Side-chain edits in a minibinder against a DUF465 domain-containing protein

The target was a DUF465 domain-containing protein from Nitrobacteraceae.

Target sequence: MSGVSEPPQLRIITLRAQIAELGAAIRLLRQAGMDNAAAELLLVRKRAELEGLMLPGRSARSDPPTGEV

Starting binder sequence: PSAEEEKERVVEAFREGARPEFEKIGLSESKVERILKAIREEDRLFGFIKGVVELARSLPPEPKRLLLRVALQIAIEIAEEEAQ

Computed backbone of the complex, before any changes:
Amino acid sequence: MSGVSEPPQLRIITLRAQIAELGAAIRLLRQAGMDNAAAELLLVRKRAELEGLMLPGRSARSDPPTGEV
Amino acid sequence: PSAEEEKERVVEAFREGARPEFEKIGLSESKVERILKAIREEDRLFGFIKGVVELARSLPPEPKRLLLRVALQIAIEIAEEEAQ
Repeated sequence: MSGVSEPPQLRIITLRAQIAELGAAIRLLRQAGMDNAAAELLLVRKRAELEGLMLPGRSARSDPPTGEV
Repeated sequence: PSAEEEKERVVEAFREGARPEFEKIGLSESKVERILKAIREEDRLFGFIKGVVELARSLPPEPKRLLLRVALQIAIEIAEEEAQ
């Protein structure tokens, strides 16, 4: 397990890989006629986390610059 | 065979199939047992994991690992939500 504070660029790379893997798994589940609602929800959550890391300049629970509004 | 015996067979199959993924992310044995407990107790999660185990038997190694990795992540998320 990596350290408590992961650099946001590394987290972005990790999230993109996880999103790609989820997409591939959803296709497998769909082809098999399986319920994929939980996988889709996880995908939505990871996409939202990725967008949060990219757009507002990183609003993590870490201690960012105190001027964050 | 009873419903309890089927549940244990499915849980064991998932445990063995996902073992490389457990080890890769470093889950402790106690965390693994909590995840498996959640699979037994949540009917929708159990049904999903049962389908995953059955599908994985017919997959080549790479998509099989992918599917089991994703199923493990889903089980972790659900187990952590119950703890809150």

All structures and changes in binding were predicted by computation, and none was confirmed by experiment.

What K64R produced was essentially unaltered predicted binding. Neither lysine nor arginine at this helix 4 position kept steady contact with the target, and the positive charge was preserved. Binder Leu59 gained a contact with target Leu28, but the starting design remained the running best.

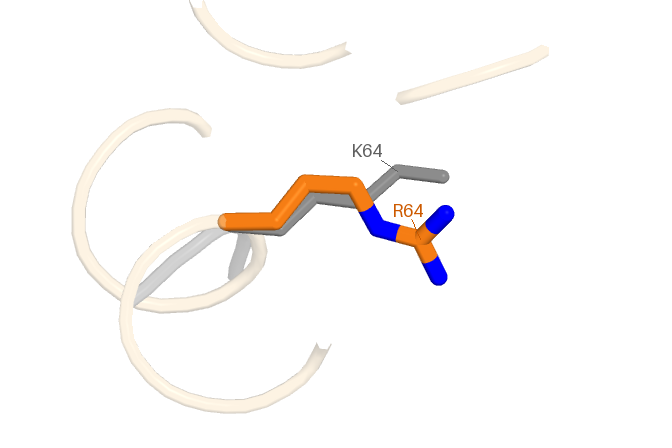
K64R, with the old side chain gray and the new one orange; target residues, blue in close-ups, are too distant to appear here. Dashes in these pictures mark polar contacts in a single prediction; the description keeps to bonds found in a majority of the models.

Given R69E, the binder was expected to bind worse. Arg69, on helix 4, had formed a salt bridge with target Glu21, whereas the edited binder could not be placed with confidence. Reversing the charge probably turned an attraction into a repulsion, and arginine was retained.

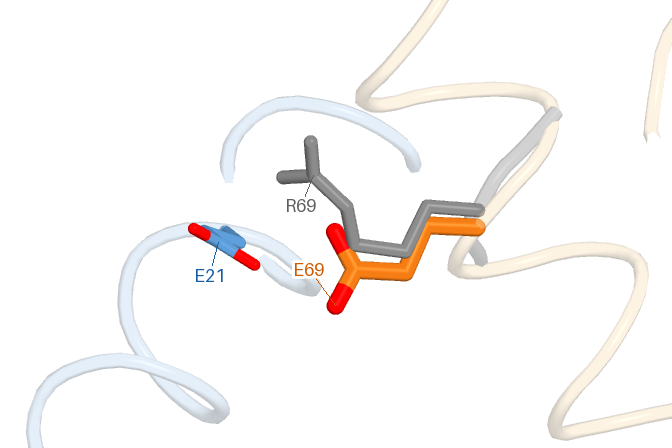
R69E beside target Glu21.

The binder with Q73M was a stronger predicted hit than the running best, and replaced it. Gln73, on helix 4, had only grazed target Leu42 and Lys46, while methionine packed against target Gln18. A flexible, nonpolar side chain may have settled more readily on this surface than a polar amide.

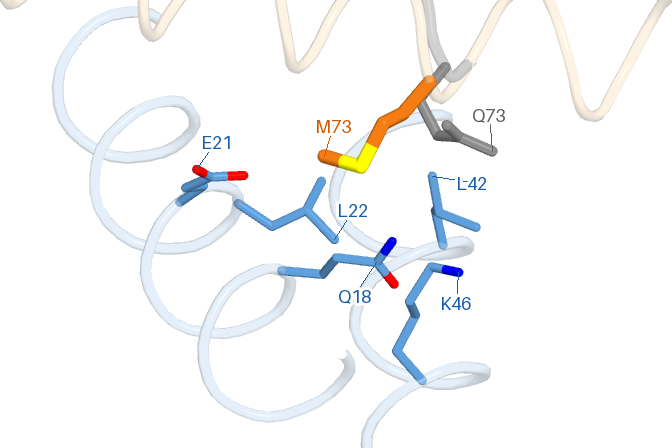
Q73M among target Gln18, Glu21, Leu22, Leu42 and Lys46.

E82L produced tighter predicted binding and was carried forward with Q73M. Neither glutamate nor leucine at this position, near the end of helix 4, held a contact with the target, so the contacts did not explain the gain.

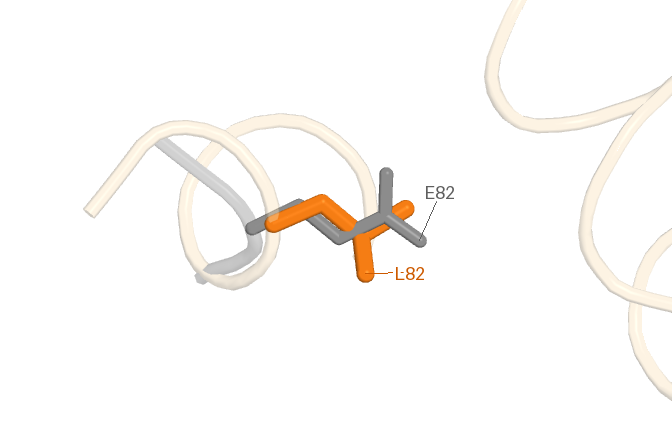
E82L, with no target residue near enough to draw.

With L55V, the binder was predicted to bind less well, and the edit was dropped. Valine on helix 3 met target Ala32 and Met34, as leucine had, and binder Phe48 gained a contact with that same methionine. The shorter, beta-branched side chain may have fitted the nonpolar patch less closely or suited the helix less well.

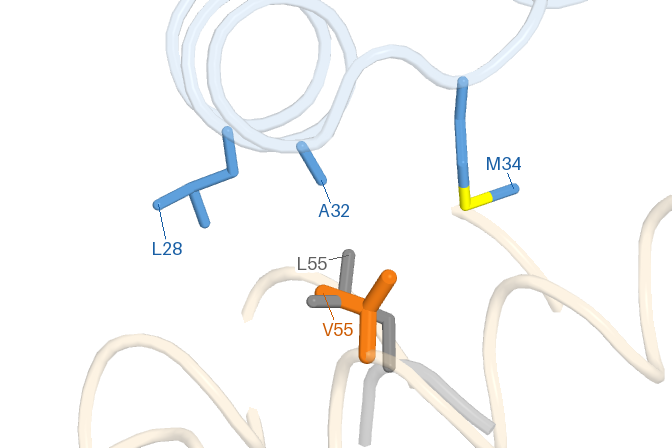
L55V with target Leu28, Ala32 and Met34.

The design carrying M73L was a far weaker predicted hit than the running best. Leucine lost the packing on target Gln18 and only brushed target Leu42, and a new contact between binder Leu55 and target Leu28 did not compensate. Since both glutamine and leucine fared worse, the retained methionine probably offered a useful combination of nonpolar character and unbranched reach.

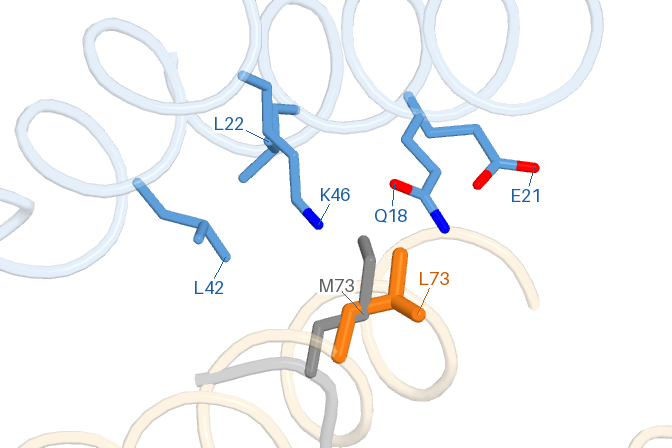
M73L among target Gln18, Glu21, Leu22, Leu42 and Lys46.

What L66I produced was little change in modelled binding, and it was not adopted. Leu66, on helix 4, had rested against target Glu21 and Ala24. Isoleucine kept only the former contact, while binder Met73 gained one with target Leu22. The site appeared to tolerate different branching in a side chain of the same size.

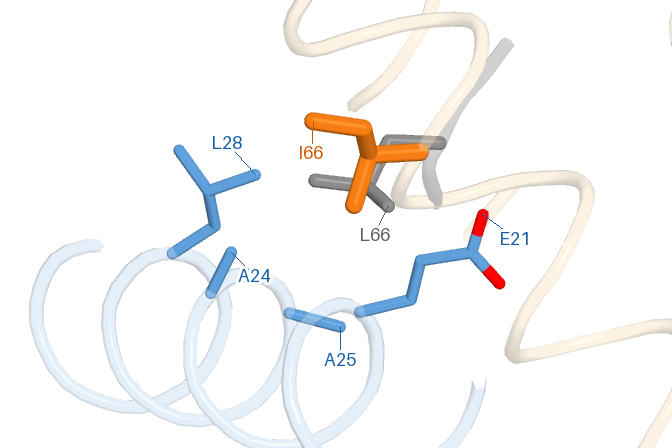
L66I with target Glu21, Ala24, Ala25 and Leu28.

Given L55K, the binder was predicted to bind worse. Lysine still lay against target Ala32 and Met34, and binder Met73 gained a contact with target Leu22, but a charge was presumably costly beside a nonpolar patch. Taken with the valine result, this suggested that both shape and hydrophobicity mattered, and Leu55 stayed.

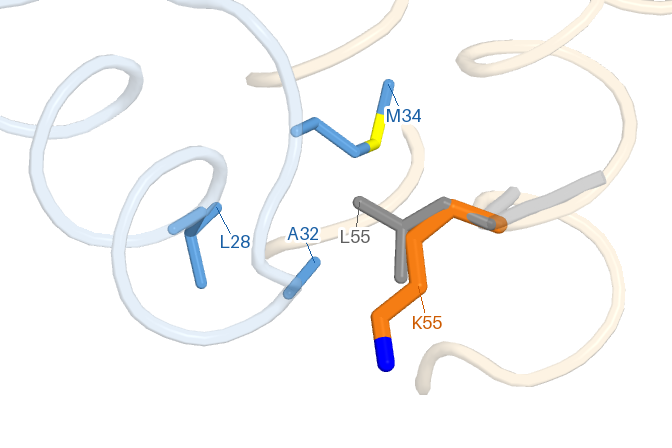
L55K with target Leu28, Ala32 and Met34.

The binder with I39A was computed to be a far weaker hit than the running best and was set aside. Neither residue at this helix 2 position steadily touched the target, yet the salt bridge from binder Glu81 to target Arg45 disappeared. Removing a bulky hydrophobic side chain may have loosened the binder's own fold and disturbed the interface indirectly.

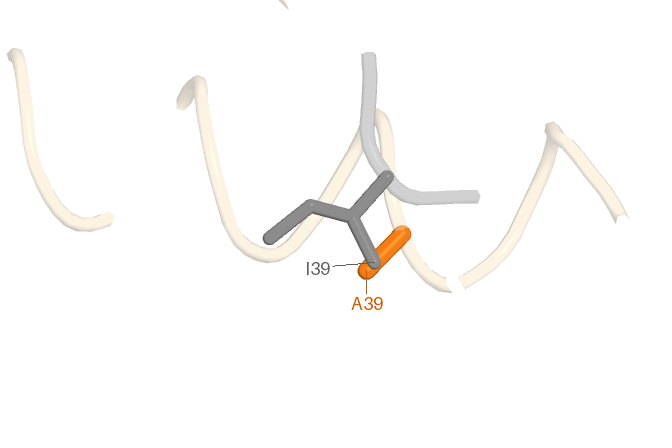
I39A, with no target residue within drawing distance.

R44K left predicted binding about where it was and was not kept. Neither side chain at this helix 3 position made a lasting target contact, so exchanging one positive residue for another probably changed little that the target encountered.

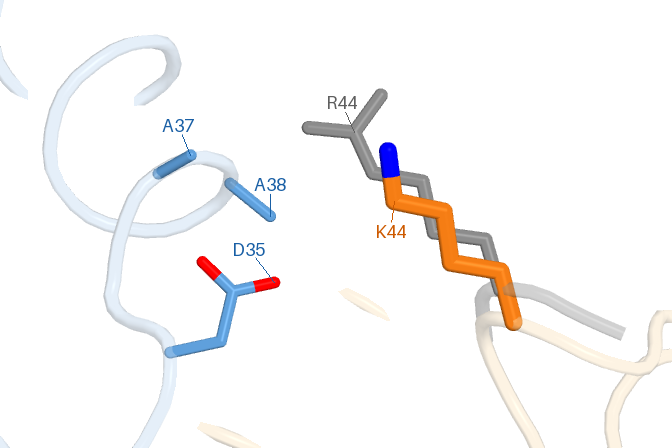
R44K with target Asp35, Ala37 and Ala38.

With P63E, the binder was expected to bind much as before. Proline and glutamate, early in helix 4, both packed against target Leu28. Glutamate may have made this contact through its methylene groups while leaving its charge in solvent. The running best kept proline.

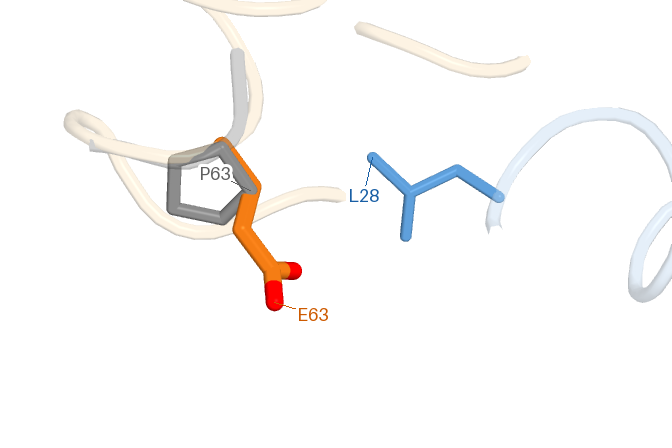
P63E beside target Leu28, with the old binder laid onto the new pose.

The design with L67F was a much weaker predicted hit than the running best and was discarded. Leu67, on helix 4, had packed against target Leu29, but phenylalanine yielded no reliable model of the complex. The rigid aromatic ring was plausibly too large for a space that suited leucine.

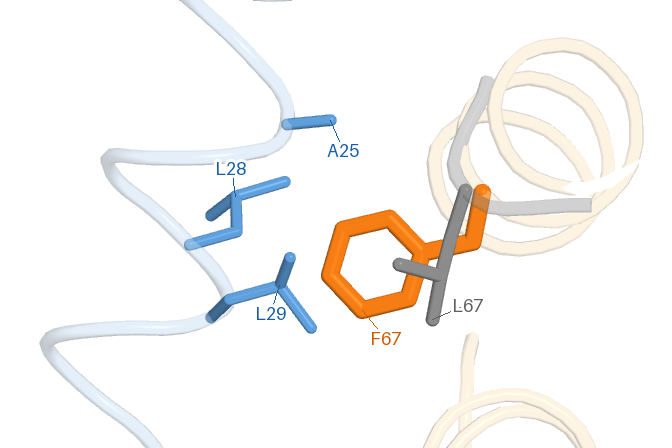
L67F with target Ala25, Leu28 and Leu29.

What L66Y produced was far weaker predicted binding, so leucine was retained. It had lain against target Glu21 and Ala24, whereas the tyrosine design had no dependable bound arrangement. Because isoleucine had been tolerated here, the likely difficulty was the bulk of the ring or its polar hydroxyl.

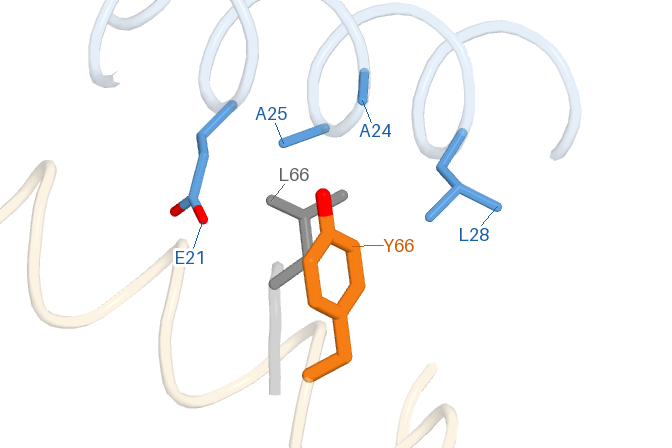
L66Y with target Glu21, Ala24, Ala25 and Leu28.

Given V70I, the binder was expected to bind far worse, and the edit was rejected. Both residues at this helix 4 position contacted target Glu21, Leu22 and Ala25, and binder Met73 even gained a contact with target Leu42. The contacts alone did not account for the loss, although an extra methylene group may have crowded an already snug site.

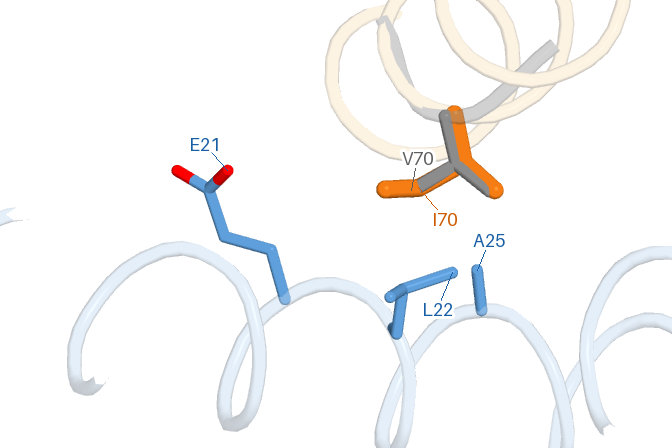
V70I against target Glu21, Leu22 and Ala25.

The binder with I74V was a far stronger predicted hit and became the running best. Valine on helix 4 kept isoleucine's contacts with target Ala38 and Ala39 and added target Leu42. Binder Phe48 also reached both alanines, while binder Leu55 exchanged target Met34 for Leu28. Alanines protrude very little from a helix, and trimming the side chain opposite them may have let the two proteins seat more closely.

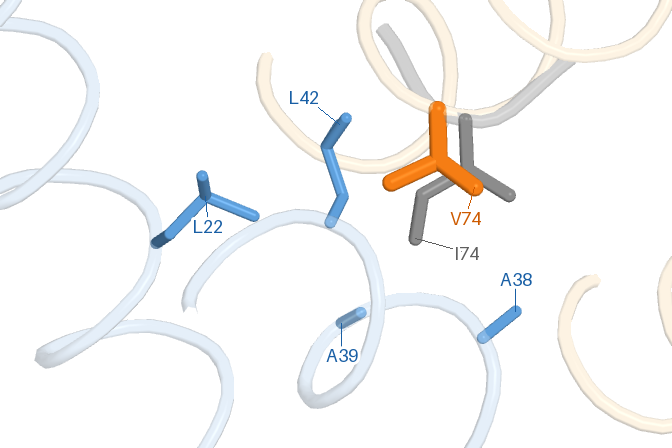
I74V with target Leu22, Ala38, Ala39 and Leu42.

A83K produced much weaker modelled binding and was not carried forward. Neither alanine nor lysine at this position, at the end of helix 4, engaged the target steadily. The edit added length and positive charge, but the contacts left the loss unexplained.

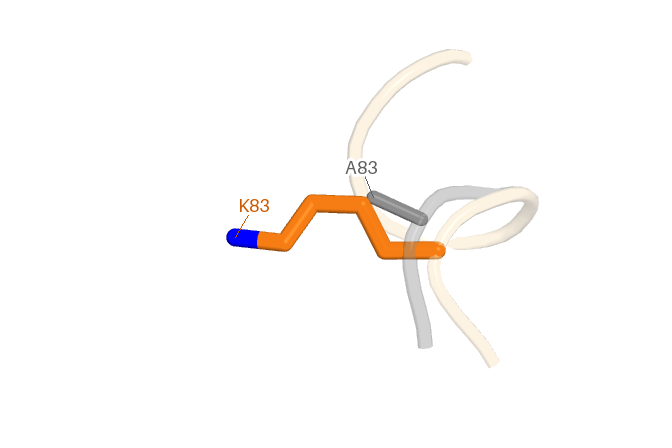
A83K, with no target residue close enough to show.

The best design overall combined Q73M, I74V and E82L. Its interface was modelled with confidence, and it was predicted to bind far better than the starting design.

Final binder sequence: PSAEEEKERVVEAFREGARPEFEKIGLSESKVERILKAIREEDRLFGFIKGVVELARSLPPEPKRLLLRVALMVAIEIAEELAQ

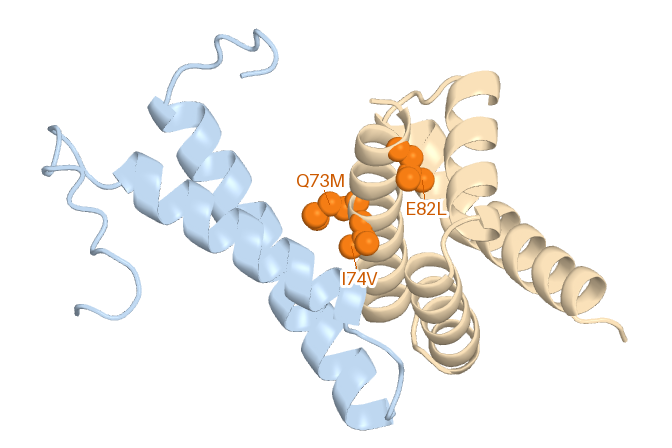
The whole final complex, with the target pale blue, the binder pale orange and the side chains changed from the start as orange spheres.

The predictions favored a closely fitted nonpolar face on binder helix 4. Small side chains suited its center, where Val70 met target Glu21, Leu22 and Ala25, and Val74 met target Ala38, Ala39 and Leu42; isoleucine was predicted to be far worse at both. Binder position 73 favored long, flexible methionine, which in the final model touched target Gln18, Leu22 and Leu42. Medium aliphatic side chains suited binder position 66, against target Glu21 and Ala24, and position 67, against target Leu29.

From helix 3, binder Leu55 covered target Leu28, Leu29 and Ala32. Binder Phe48, which was never varied, packed against target Leu29, Ala38 and Ala39 and made a backbone hydrogen bond to target Asp35. Complementary charges completed the modelled interface, pairing binder Arg69, Glu77 and Glu81 with target Glu21, Lys46 and Arg45, respectively, although only the first pair was tested directly.

The predictions argued against aromatic rings at binder positions 66 and 67, a negative charge at 69, leucine at 73, and valine or lysine at 55. Away from the contacts, they favored leucine at 82 and disfavored shrinking Ile39 to alanine or placing lysine at 83, so even positions without a steady target contact could not be assumed free to change.